Reshaping a minibinder against Mrt4

The starting design was a 64-residue, three-helix minibinder set against the ribosome assembly factor Mrt4 from Hymenostomatida. All structures and binding outcomes here were computed, and none was measured.

Target sequence: MPKSKRSKVVALTKVKKDATGHKQKIQNKLNECVQKYDNIYVFSHENMTTIPFREIQAQWSDSRFFLGKNKVMQIVLGKDSDSEQLDNLHYLTEQIKGDCGLLFTNKTYEEVKNFFDSYGCEEFAKAGHVANETIILQKDSDVFNTFAHTMDVYLRKLGVDVILQNGILNLQSNFVLCQEGKPINTEQAKLLKLLGYKIAQFKIELKCCYHKPSTTFKKLN

Starting binder: SNPRFDREAAILRRAIAELHRQGVMSSFQAEKLRRKLRDAASMSPGEQARVVARVMEIVQGFID

This is the structural model for those sequences.
Amino acid sequence: MPKSKRSKVVALTKVKKDATGHKQKIQNKLNECVQKYDNIYVFSHENMTTIPFREIQAQWSDSRFFLGKNKVMQIVLGKDSDSEQLDNLHYLTEQIKGDCGLLFTNKTYEEVKNFFDSYGCEEFAKAGHVANETIILQKDSDVFNTFAHTMDVYLRKLGVDVILQNGILNLQSNFVLCQEGKPINTEQAKLLKLLGYKIAQFKIELKCCYHKPSTTFKKLN
Amino acid sequence: SNPRFDREAAILRRAIAELHRQGVMSSFQAEKLRRKLRDAASMSPGEQARVVARVMEIVQGFID
């Protein structure tokens, strides 16, 4: 054995509990769920910064969600046929990439799909997002009525033609805030956020499922 | 018999037992790895070294 392999074997004789216990707790819980539930789903939550999993988990108390580190989930479930916990499970493990999580459940596929299809999170679009709607600010609209009058300089810097009249910011002409099919720029993104327009929609998407009783893997997209 | 394989397999079996006792490695995974080591006992020394390296890689993943 090469020196590095012998060094690893010697280190293995000293297997010890993780000092923090965090990784081991996740590993133990994942192993419990593999035994307890019939179905395992990988889902994507790409581009979401906060997910209300406390509320979701409370609603789905007979199921278990994980947003742990991908590597920990991959190790526990097994990366290949030599290390997998269940026959064909490594096909599901291969889908654990990017911003994803696991769902362990005895609920039917239809119940899971309906939940994730109905779940949505509206967010503010970033520069480069292709708008899916056209928003036009009308010249006589009251969108700026609640703004401090000192905002006129900033709004003009963002390209909005406003004039301060009697302490009220008045829009001089119709202004296209975004146009369907066109990517928004930095100024448009700032204006959309300033005005409270959440035009981006992020969904949690199911990527695949594994059915334990039949040892079958199915890609869902 | 191959004394190097016997020594390394014994070390790996102890690591597998400890990981299983900690609840980190499932009973299914532990038995699968123990079976690989058991089956390797009748293999050539070159094949035994490959099995040891593979099992060691898997066990190391649970520790890292």

The binder's first helix lay along the target's N-terminal stretch, and the following loop, with Gly23 and Val24, made backbone hydrogen bonds to target Asn31. The second and third helices met the acidic target loop running from Asp80 to Leu86, while binder Phe62 rested on target Ile75.

In the first round, following I11L/L12Y/V24F, the complex showed impaired predicted binding. Binder Ile11 had lain against target Val9 and Thr13, binder Leu12 had grazed the target, and Val24 had sat on target Gln24 and Gln27. The variant could not be placed reliably. The aromatic rings may have crowded the interface, but no single change can be blamed.

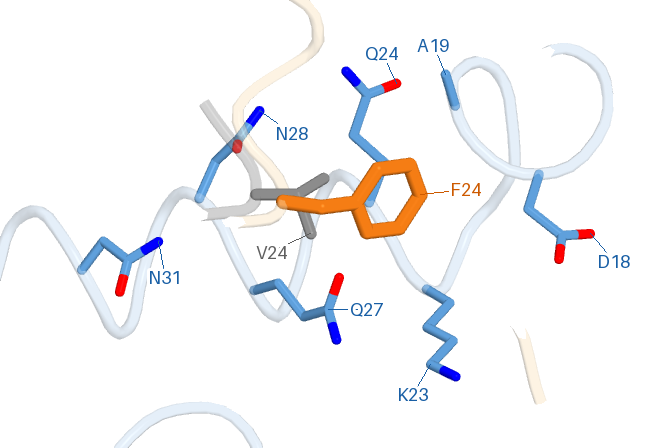
V24F among target Gln24, Gln27 and Asn31, with the old side chain gray, the new one orange and target residues blue. Only one of the repeated predictions is pictured each time, with dashes for its possible hydrogen bonds; the description keeps to bonds found in a majority of the models.

With G23S/K32S/Q60K, predicted affinity fell below that of the incumbent, still the starting design. Gly23 had bonded to target Asn31, Lys32 had reached the backbone of target Ser81 and Glu84, and Gln60 had been peripheral. Again no dependable pose emerged. Serine may have strained the loop at 23 or been too short at 32.

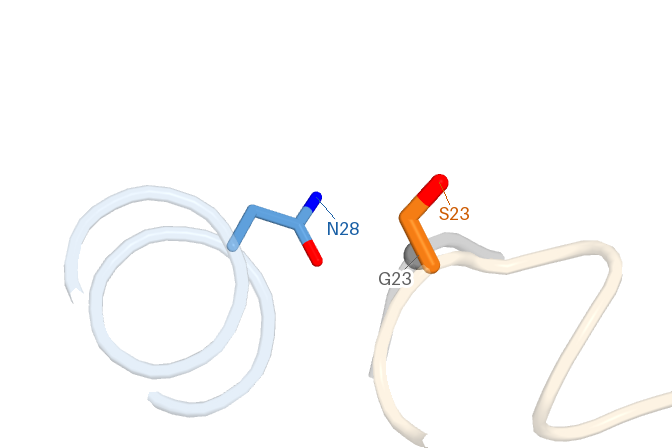
G23S beside target Asn28.

The effect of V24H on modelled engagement was a reduction. Histidine kept valine's packing and its backbone bond to target Asn31, and even added a hydrogen bond to target Gln27, while binder Arg4 left target Met1. The contacts do not readily explain the loss, though this and the earlier phenylalanine both fit a preference for a compact side chain.

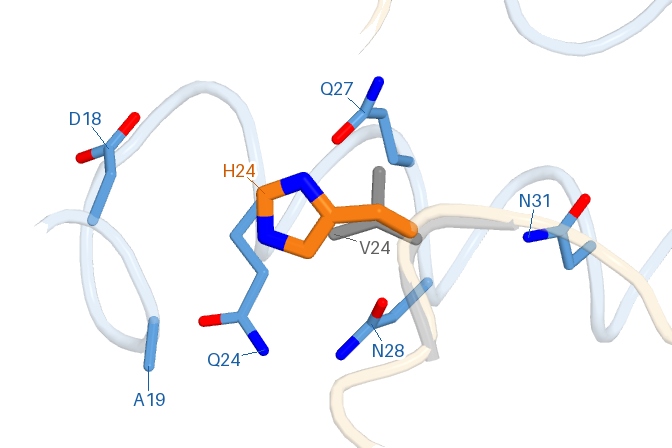
V24H near target Gln24, Gln27 and Asn31.

The E8D form was predicted to grip about as tightly as the incumbent. Glu8 had leaned on target Met1, whereas the shorter aspartate only brushed target Val9. Binder Arg4 also lost Met1, suggesting that the target's extreme N-terminus contributed little.

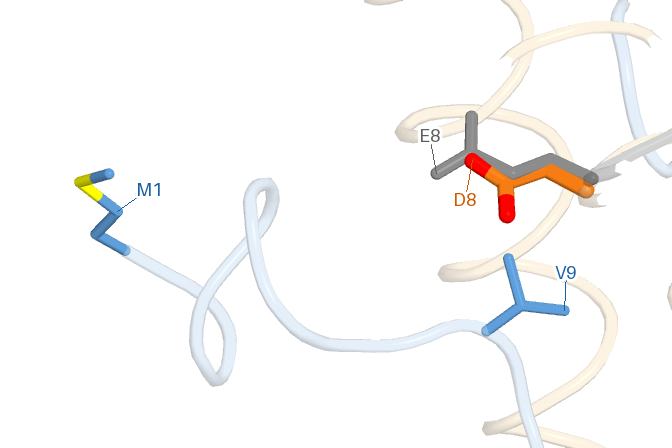
E8D with target Met1 and Val9.

Following Q22L, computed binding was essentially unchanged. Leucine added packing on target Ala19 and kept the hydrogen bond to target Gln24, which came from the binder's backbone and so needed no glutamine side chain.

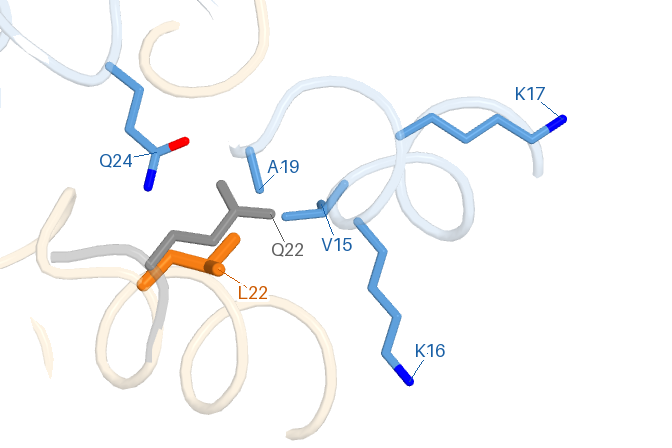
Q22L near target Ala19 and Gln24.

With G61P, predicted affinity improved, and this design became the incumbent. Gly61, in the third helix, had hardly reached target Ile75. Proline packed against it and made a backbone hydrogen bond to target Lys23, while binder Glu8 and Ile11 gained contacts with target Val9 and Leu12. The ring plausibly supplied nonpolar surface and stiffened the helix end.

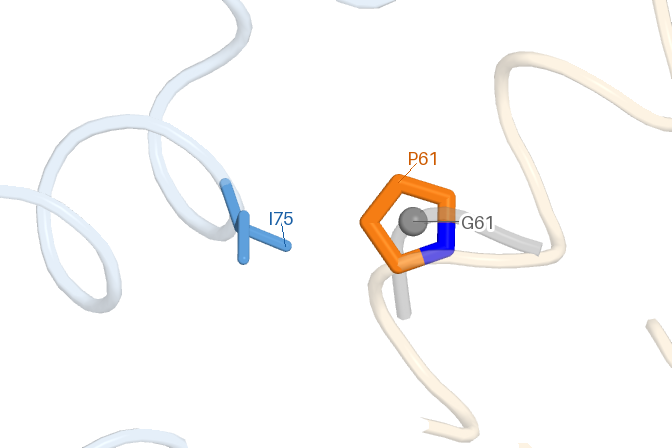
G61P beside target Ile75.

K36N left modelled engagement comparable to the incumbent's. Lys36, on the second helix, had formed a salt bridge with target Asp82, whereas asparagine made no lasting contact. The bridge appeared dispensable, perhaps because binder Arg54 could pair with the same aspartate.

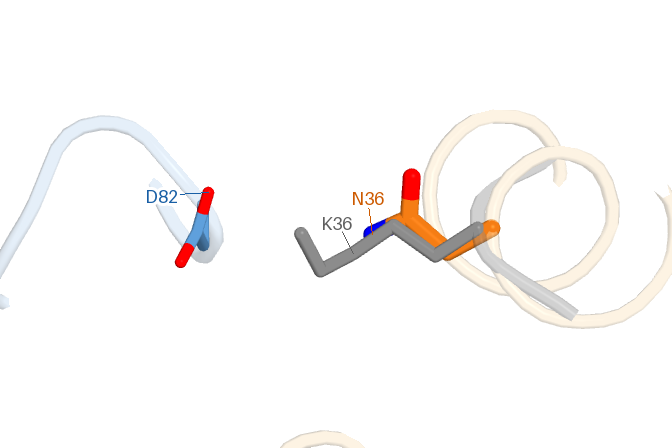
K36N with target Asp82.

The H20E/S27E/P61G form was expected to hold about as tightly as the incumbent. Binder positions 20 and 27 had no stable target contact before or after. Restoring glycine gave up most of the packing on target Ile75, but binder Asp64 took over the bond to target Lys23 and Ser26 bonded to target Gln85. Proline's advantage therefore seemed to depend on context. It stayed in the incumbent.

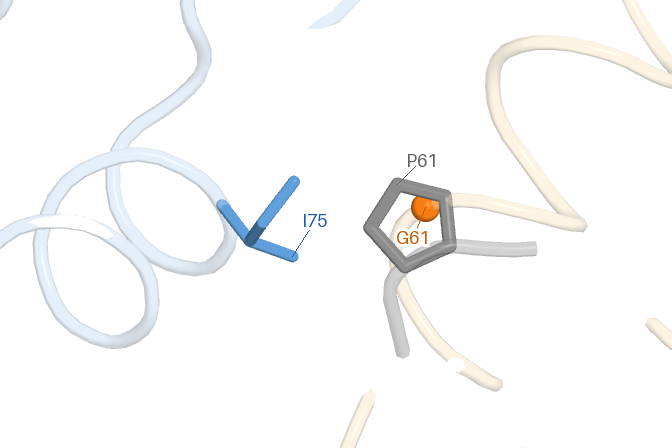
P61G beside target Ile75.

Following Q29L, predicted binding improved greatly, and the change was carried forward. Gln29, on the second helix, had hydrogen-bonded to the backbone of target Val76 and Ser83 and lain against target Gln85. Leucine gave up those bonds and packed on Ser83 and Gln85. Nearby, binder Val24 and Ser26 gained backbone bonds to Gln85, although Phe62 lost its contact with target Ile75. A partly buried amide must pay to shed its water, and leucine probably filled the space more cheaply while letting the neighbouring binder loop settle.

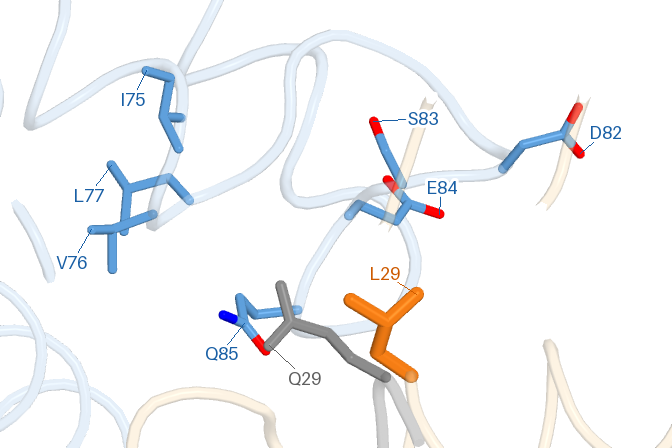
Q29L among target Val76, Ser83 and Gln85.

With M56R, computed affinity stayed near the incumbent's. Met56, on the third helix, had lain against target Lys8, Val9 and Leu12, while arginine merely grazed target Lys5. Binder Glu8 and Ile11 lost contacts along the same stretch, again suggesting that packing there mattered little.

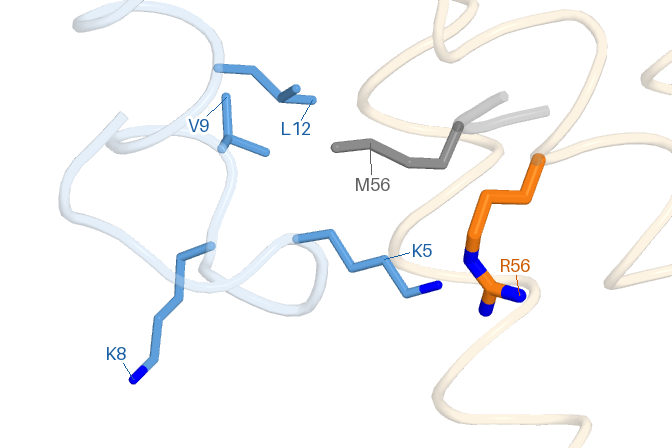
M56R near target Lys5, Lys8, Val9 and Leu12.

F28I made little difference to predicted engagement. Phe28, on the second helix, had covered target Gln85, Leu86 and Asp87, and isoleucine reached only Gln85. Binder Val24 rearranged its contacts and Lys32 bonded to the backbone of target Glu84, possibly making up the difference. An aromatic ring was apparently unnecessary here.

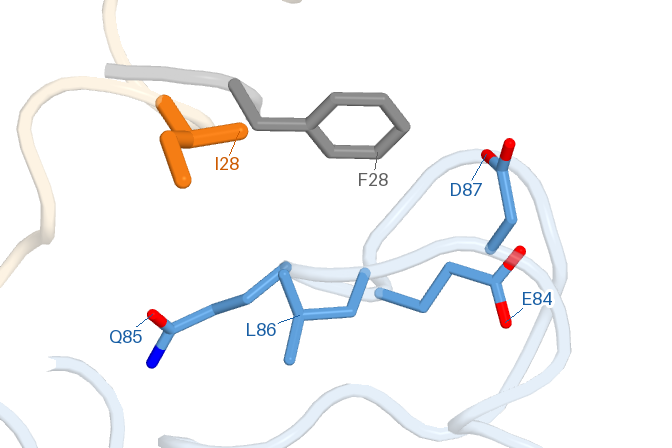
F28I with target Glu84, Gln85, Leu86 and Asp87.

The L12K/F28M/I63M form was predicted to grip more tightly and became the incumbent. Binder Leu12 had touched target Leu12, but the lysine made no persistent contact. Binder Ile63 had packed on target Leu12 and Val15, whereas methionine just skimmed the former. Met28 kept target Gln85 and Leu86 but let go of Asp87. The pose shifted, with the first helix releasing target Val9, binder Gln22 and Val24 engaging target Gln24, and Lys32 bonding to the backbone of target Glu84. The gain may reflect this reseating and cannot be assigned to one change.

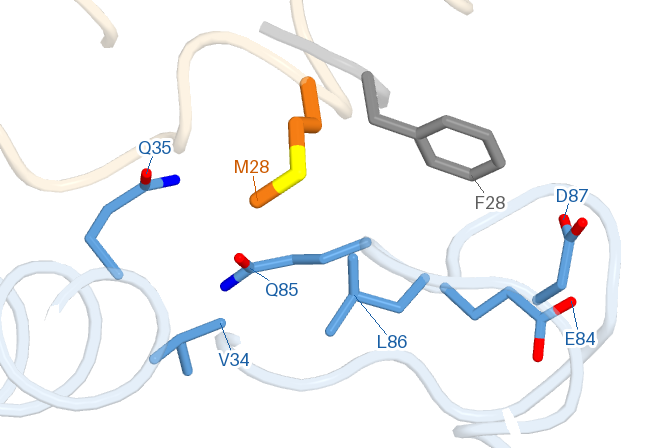
F28M near target Gln35, Gln85 and Leu86.

Following I58M, modelled binding was impaired. Both side chains, on the third helix, packed on target Asp82 and Ser83, and binder Lys32 even gained a bond to the backbone of Asp82. The contacts leave the loss unexplained, though branched isoleucine may fit more snugly than flexible methionine.

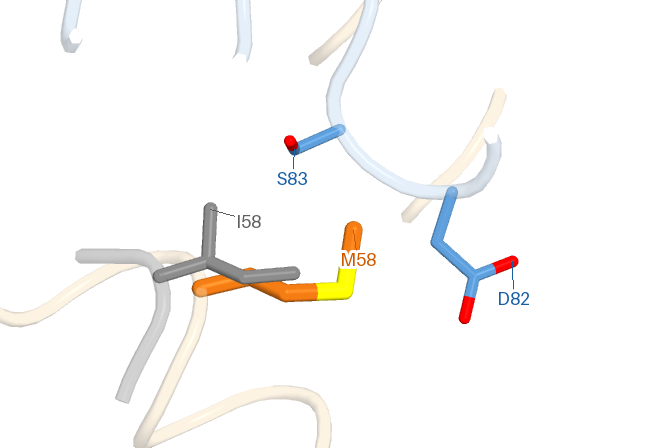
I58M against target Asp82 and Ser83.

With M28I/E31A/R54K, predicted affinity dropped below the incumbent's, and the pose moved. Isoleucine at 28 lost target Leu86, and binder position 31 had no stable contact either way. Arg54 had formed salt bridges with target Asp80 and Asp82, but lysine kept only the Asp80 bridge, while still resting on Asp82. Arginine's broad guanidinium is better suited to spanning carboxylates, and isoleucine at 28 had been tolerated earlier. That makes R54K a suspect, although it was never tried alone.

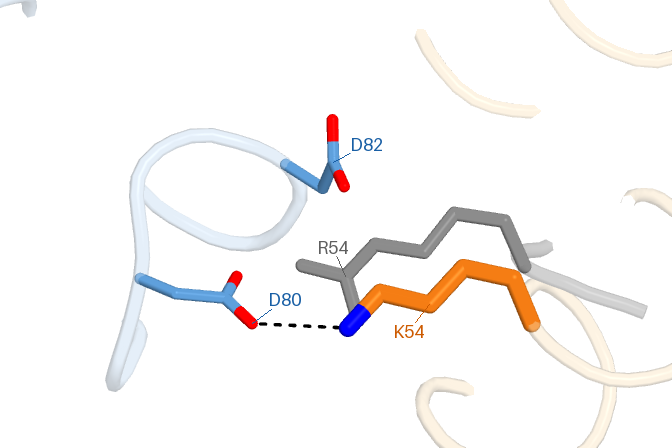
R54K with target Asp80 and Asp82.

I11E/S27P/A41E gave computed engagement comparable to the incumbent's. Binder Ile11 no longer touched the target consistently, nor did Ala41, and neither glutamate found a partner. Pro27 brushed target Gln35, where serine had made no lasting contact. These positions seemed to lie outside the working interface.

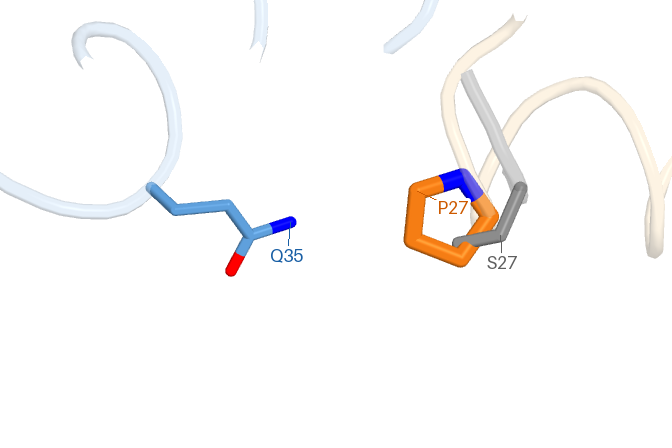
S27P near target Gln35.

The best design overall was the one from round twelve, carrying L12K/F28M/Q29L/G61P/I63M. It was predicted to bind far better than the start, with a confidently modelled interface.

Final binder: SNPRFDREAAIKRRAIAELHRQGVMSSMLAEKLRRKLRDAASMSPGEQARVVARVMEIVQPFMD

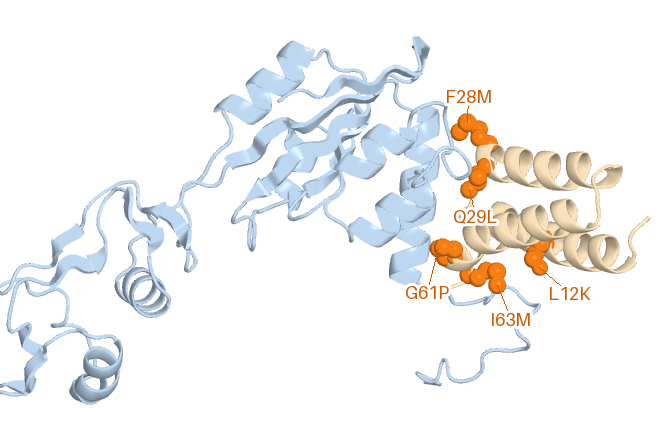
The final complex, with the target pale blue, the binder pale orange and side chains that differ from the start shown as orange spheres.

The predictions favor a binder that holds both the target helix bearing Gln24, Gln27 and Asn31 and the target loop from Asp80 to Leu86. Against the helix, binder positions 22 to 24 work largely through backbone hydrogen bonds, with glycine kept at 23 and a compact valine at 24. Against the loop, the clearest preference is for leucine over glutamine at binder position 29, beside target Ser83. It is supported by a nonpolar residue at 28, Ser26 on target Gln85, and isoleucine at 58. Binder Lys32 meets the loop's backbone and Arg54 spans its aspartates, while Pro61 and Phe62 cover target Ile75.

The predictions argue against histidine at binder position 24 and methionine at 58. Less certainly, they also discourage phenylalanine at 24, serine at 23 or 32, and lysine at 54. The Lys36 salt bridge and packing on the target's N-terminal stretch appear optional.